The target is a DUF2750 domain-containing protein from the FCB group.

Target sequence: MFKNHIDIRLKHEKFIKKVCETNIVYGLESEDGFATSSSNDLEDEDGEPIGIICFWSEKALANSCVKNNWEEYKPTEINLAEFIENWCIGIDNDGLLIGTNFDQNMFGHEVEGYELILELIDELKKNKKELEFQKFENLADLETQIKEVLE

Starting minibinder: GSDAVRAAALKKLMKLFERQVKKFAADEDADAEDFRRFRRRLKRLARREAFKYGADLPEVAKLVKAARPLFRELLAELAKEKGGLSAEEFLAEE

Every structure and outcome here is a model's prediction, and none is a laboratory measurement.

## Design 1: positions 37 and 64

What do the aromatic swaps R37Y/V64F do to the starting binder, our initial reference?

Result: A large predicted loss. In the reference, R37 on binder helix 2 only grazes target D41 and L42, and V64 on helix 3 grazes target V149. The variant cannot be placed reliably on the target. The rings may fit poorly, but such faint contacts explain little.

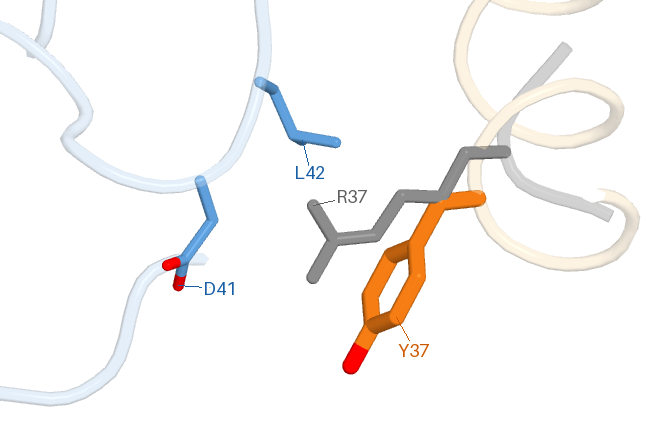
R37Y near target D41 and L42, with the old side chain in gray, the new one in orange and target residues in blue. Dashes in these pictures mark polar contacts in a single prediction; a bond that most other predictions lack is treated as absent in the text.

## Design 2: positions 1 and 41

How does the binder fare with G1S/R41M?

Result: Predicted binding is improved, and this becomes the reference. Binder position 1 makes no lasting contact as either residue. On helix 2, R41 lay against target D44, while M41 lies against target E45. The arginine formed no salt bridge, so a flexible, neutral chain may serve well here, though G1S could also contribute.

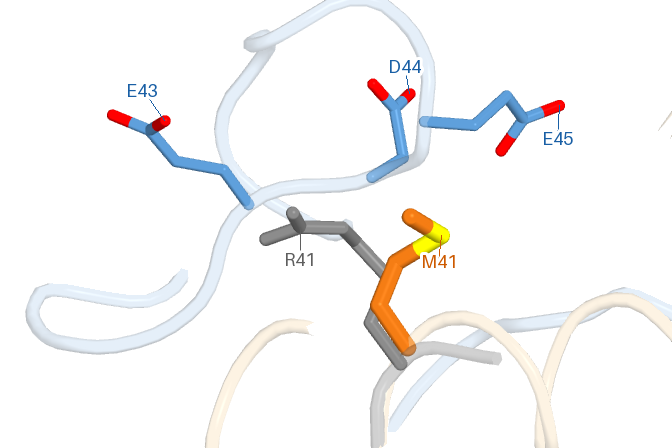
R41M beside target E43, D44 and E45.

## Design 3: positions 23 and 47

What happens with K23Y/R47K?

Result: The design scores far below the reference, with no dependable binding pose. K23, on binder helix 1, had hydrogen-bonded to the backbone of target E45. R47, on helix 2, had formed salt bridges with target D92 and E112 while resting against Y114, V149 and L150. Lysine keeps the charge but lacks arginine's reach and broad, flat tip, which could matter between these acids. The loss of K23 may matter too.

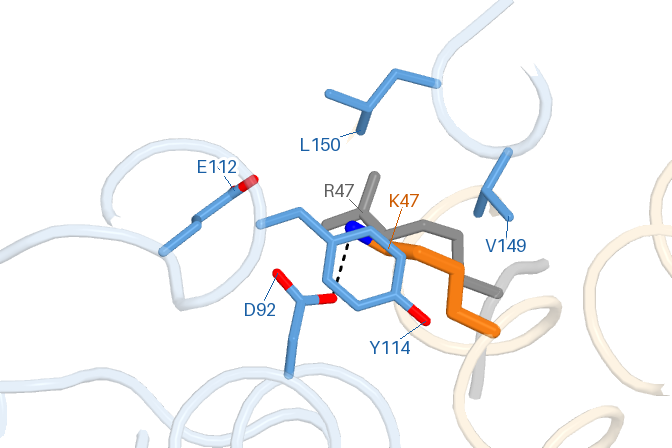
R47K among target D92, E112, Y114, V149 and L150.

## Design 4: positions 51 and 68

Does F51L/R68D help or hurt?

Result: It is expected to hurt badly. The reference sets F51, on binder helix 2, against target N93, and R68, on helix 3, hydrogen-bonds to the backbone of target E151. The variant has no trustworthy pose. Aspartate cannot donate that bond and would bring negative charge toward an acidic residue, a plausible cause that we cannot separate from F51L.

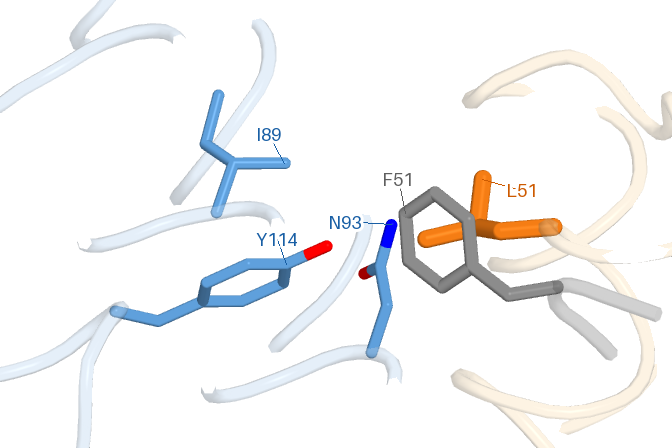
F51L near target I89, N93 and Y114, with the variant overlaid on the earlier design's pose.

## Design 5: positions 51 and 61

Where does F51K/A61M land?

Result: Far behind in the prediction. Binder F51 had contacted target N93, and A61 on helix 3 had nestled against target E148 and V149. The model finds no convincing arrangement for the variant. Methionine may be too long where alanine lets the helices approach closely, or lysine may be a poor substitute for the ring.

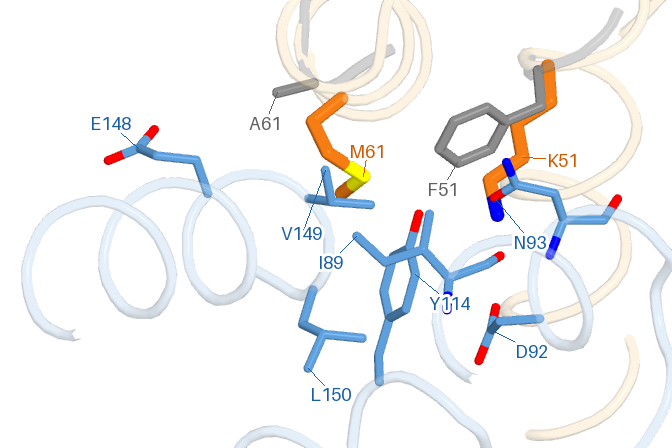
A61M and F51K, overlaid on the earlier pose, with target D92, N93, E148, V149 and their neighbors.

## Design 6: positions 14 and 48

What is the effect of M14N/R48K?

Result: A predicted gain, and both swaps are carried forward. Position 14, on binder helix 1, has no persistent target contact before or after. On helix 2, K48 does what R48 did, forming a salt bridge with target E45 and leaning on D94. Either positive side chain seems to suit this acidic spot, and the unchanged contacts do not explain the gain.

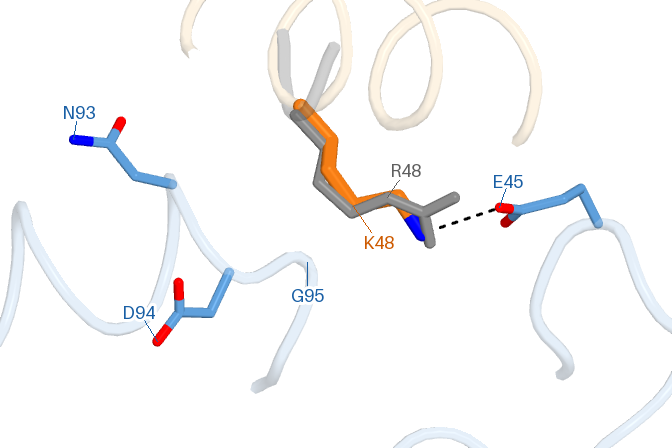
R48K with target E45, N93, D94 and G95.

## Design 7: positions 45 and 60

How do the methionines of L45M/V60M compare?

Result: They come out ahead in the prediction, giving us a new reference. On binder helix 2, M45 rests on target E45 just as leucine did. On helix 3, M60 keeps valine's contact with target V149 and also reaches N93, while nearby binder L57 picks up target I146. The longer, flexible chain at 60 probably fills the space better, although the pair shares the credit.

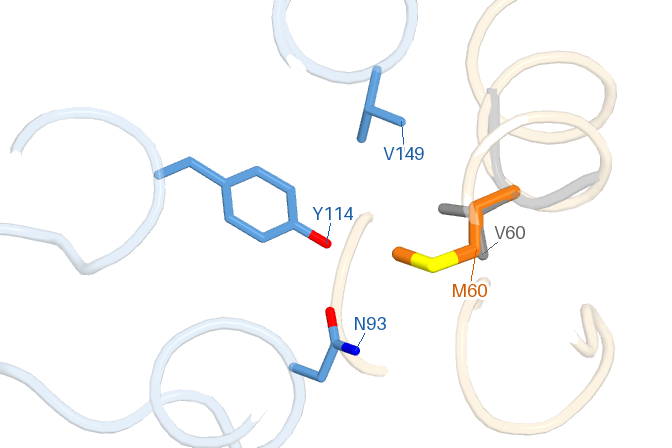
V60M alongside target N93, Y114 and V149.

## Design 8: positions 44 and 65

What comes of R44F/K65N?

Result: Predicted binding is sharply reduced. On binder helix 2, F44 spreads over target I50, G95, L96, L97 and E112, but gives up arginine's salt bridge to E112. On helix 3, N65 only brushes target E148, which lysine had bridged.

Elsewhere, binder R40 gains target L42 and binder M60 gains Y114. However, binder M41 leaves target D44 and E45, and binder K48 loses its bridge to E45. The added nonpolar contact apparently cannot repay the lost charge pairs.

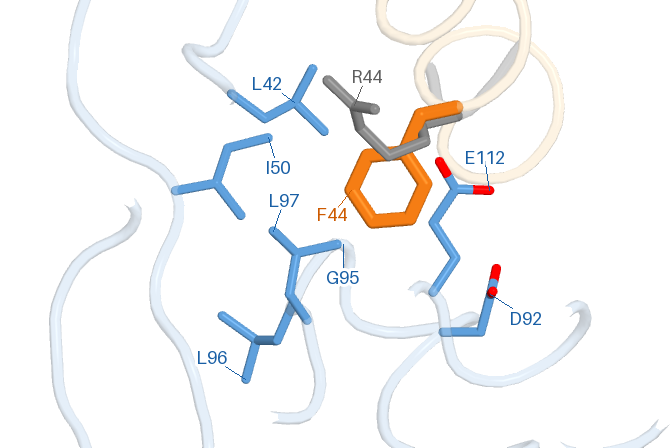
R44F with target I50, G95, L96, L97, E112 and nearby residues.

## Design 9: positions 40 and 51

What if helix 2 is trimmed with R40G/F51A?

Result: Predicted binding is essentially unchanged, and the reference stays. Glycine drops binder R40's salt bridge to target E112, while A51 still touches target N93. Binder R44 gains target I50, binder K48 gains G95, and binder R68 stops lying against E151.

Neither the R40 bridge nor the F51 ring looks essential. That points some suspicion at R68D and A61M in designs 4 and 5, though tolerating alanine at 51 does not mean tolerating leucine or lysine.

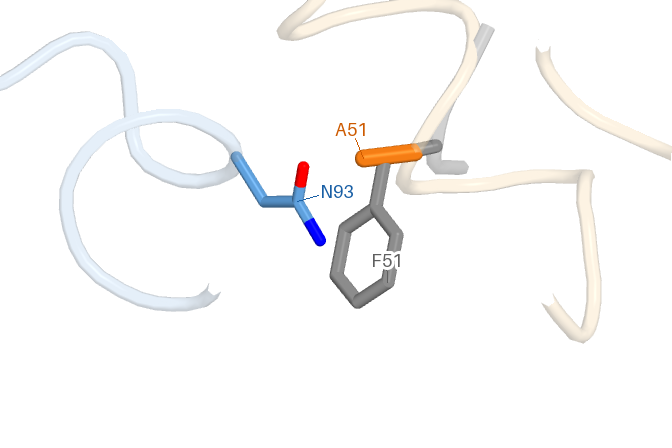
F51A next to target N93.

## Design 10: positions 47 and 57

How does the prediction respond to R47W/L57Q?

Result: With a steep predicted loss and no reliable pose. Tryptophan cannot reproduce binder R47's salt bridges to target D92 and E112. L57, on binder helix 3, had settled among target Y114, F136, Q145, I146 and V149, a largely nonpolar patch that probably suits leucine better than polar glutamine. Either swap could be responsible.

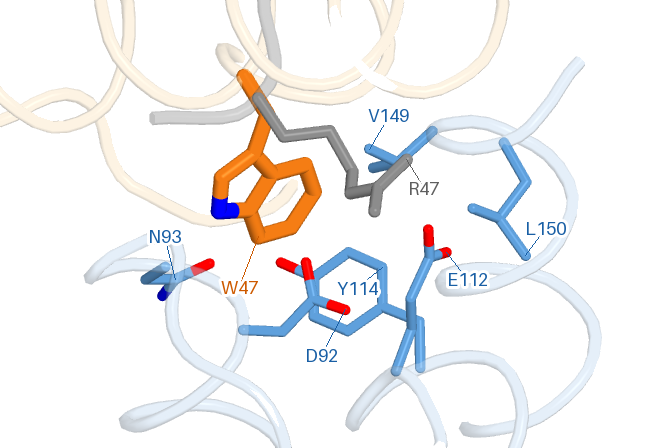
R47W, overlaid on the earlier pose, near target D92, E112, Y114, V149 and L150.

## Design 11: positions 37 and 44

What does R37V/R44A do?

Result: It scores well below the reference. Binder R37 had by now been resting on target L42, and binder R44 had both lain against and bridged to target E112. With these short, neutral replacements, the model cannot settle on a placement. Losing reach and positive charge beside an acidic surface is a likely cause.

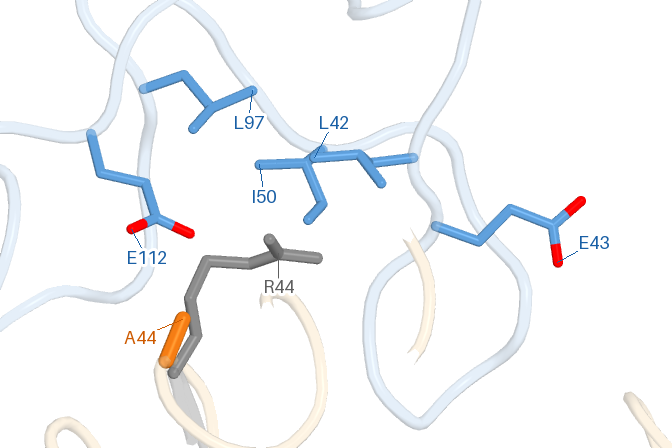
R44A with target L42, E43, I50, L97 and E112.

## Design 12: positions 37 and 45

Is R37A/M45H a step up or down?

Result: A long step down in the prediction. Binder A37 no longer reaches target L42. H45 stays against target E45 and adds a hydrogen bond to it, but binder Q20, on helix 1, loses its bond to that residue's backbone. Binder K65 also loses its bridge to target E148. The new bond seems not to cover these losses.

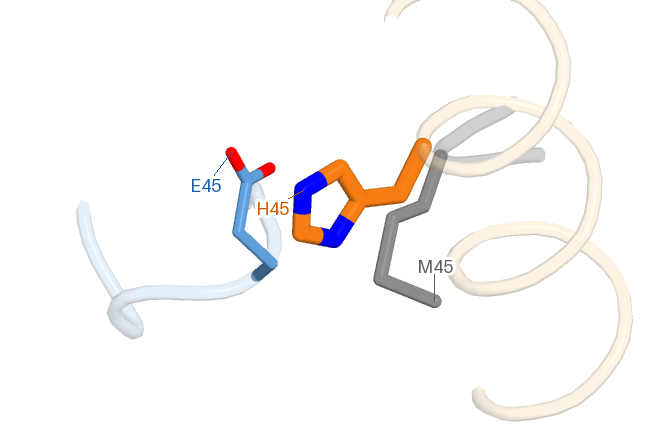
M45H beside target E45.

## Design 13: positions 44 and 57

How does R44M/L57Y perform?

Result: The swaps are expected to hurt considerably. Binder M44 touches target I50, G95, L97 and E112 but, like phenylalanine earlier, forms no salt bridge. Y57 holds none of leucine's contacts with the patch around target F136 and V149, suggesting that the ring does not fit. Binder R47 also loses target L150, binder P58 loses Q145, and binder M60 loses N93.

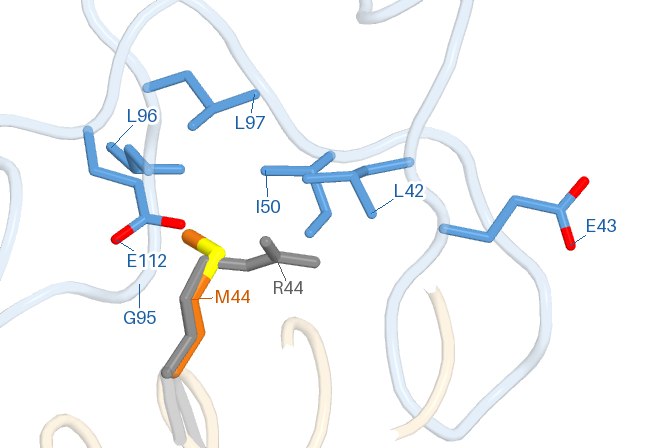
R44M with target I50, G95, L97, E112 and their neighbors.

## Design 14: positions 37 and 47

What about the aromatic pair R37Y/R47F?

Result: Predicted binding is greatly reduced, and the pose is uncertain. The reference uses binder R37 against target L42, and binder R47 against both acidic and nonpolar residues. Phenylalanine might suit target Y114, V149 and L150, but it offers no charge to D92 or E112. R37Y also appeared in design 1's loss, so the cause remains ambiguous.

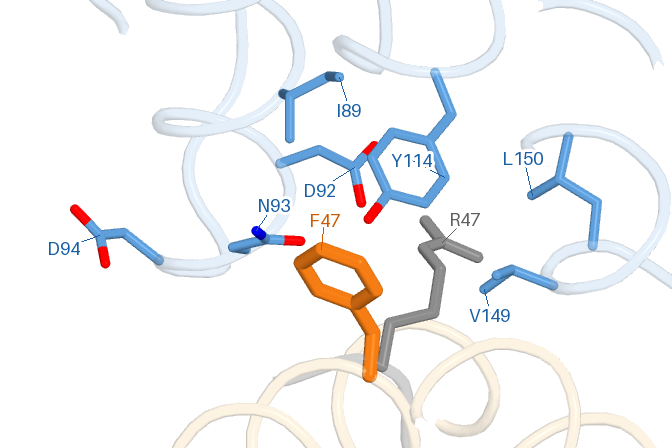
R47F, overlaid on the earlier pose, near target D92, Y114, V149, L150 and surrounding residues.

## Design 15: positions 47 and 57

Where does R47Y/L57E leave the binder?

Result: Far behind the reference in the prediction, without a credible pose. Tyrosine can hydrogen-bond, but cannot replace binder R47's charge pairing with target D92 and E112. Glutamate would put a charge where binder L57 met target F136, I146 and V149, on a surface already rich in acids. Both changes are plausible liabilities.

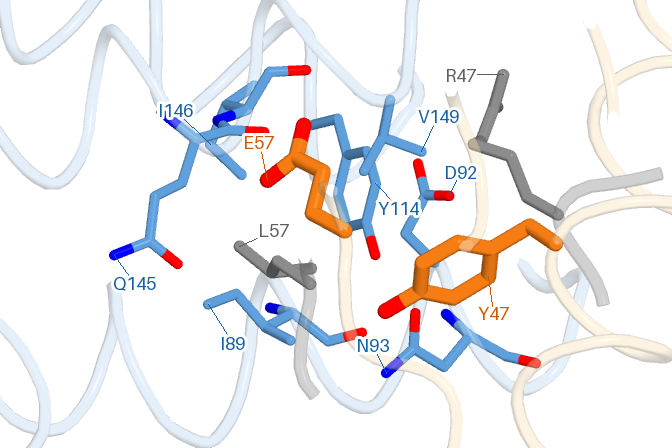
R47Y and L57E, overlaid on the earlier pose, with target D92, Y114, I146, V149 and nearby residues.

## Design 16: positions 45 and 60

What follows from exchanging methionines for branched chains in M45I/M60L?

Result: A large predicted loss. Binder I45 still touches target E45, but neighboring binder M41 loses target D44 and E45. L60 keeps target V149 and trades N93 for Y114. These swaps preserve nonpolar character, so shape may be the issue, although the modest contact changes hardly explain so large a drop.

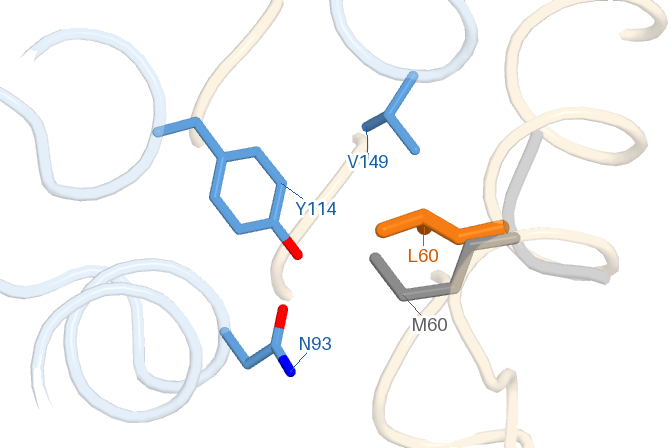
M60L with target N93, Y114 and V149.

## Design 17: positions 47 and 61

How does R47Y/A61V compare with the reference?

Result: It scores far lower, and no pose is predicted with confidence. Tyrosine again removes the charge that binder R47 offered target D92 and E112. Valine adds branched bulk where binder A61 sat against target E148 and V149. Crowding is possible, but the R47 swap might be enough by itself.

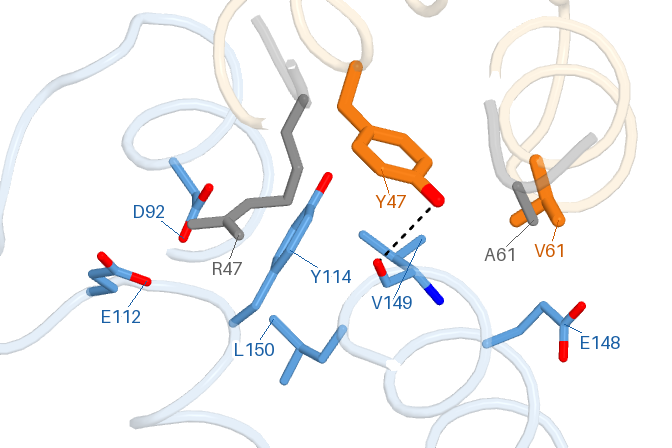
R47Y and A61V with target D92, E112, Y114, E148, V149 and L150.

## What the predictions favor

The best overall is design 7, which carries G1S/M14N/R41M/L45M/R48K/V60M. It scores far above the starting binder, and its interface is predicted with confidence.

Final sequence: SSDAVRAAALKKLNKLFERQVKKFAADEDADAEDFRRFRRMLKRMARKEAFKYGADLPEMAKLVKAARPLFRELLAELAKEKGGLSAEEFLAEE

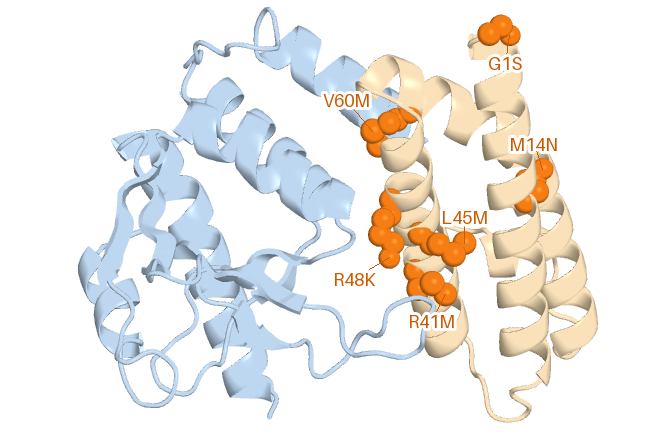
The final complex, with the target in pale blue, the binder in pale orange and side chains that differ from the start as orange spheres.

The predictions favor positive side chains facing this target's acids, combined with closely fitted nonpolar packing. Swaps always came in pairs, so preferences at single positions are inferences.

On binder helix 2, keep R47 between target D92 and E112, and R44 paired with E112. Every design replacing either suffers a large predicted loss, even with lysine at 47. The same holds for R37, which rests on target L42. Target E45 is met by binder K48, M41 and M45, plus a hydrogen bond from Q20 on helix 1 to its backbone. Binder R40 and F51 appear more negotiable, since glycine and alanine there are tolerated together.

On binder helix 3, the favored arrangement is leucine at 57 in the patch around target F136, I146 and V149, methionine at 60 reaching N93 and V149, and a small alanine at 61. Binder K65 and R68 complete the edge at target E148 and E151.

The predictions argue against trading the charge at binder 44 or 47 for nonpolar bulk, putting polar or aromatic residues at 57, enlarging 61, or placing an acid at 68. Even similar side chains deserve caution, as isoleucine at 45 with leucine at 60 is expected to bind far less well than the methionine pair.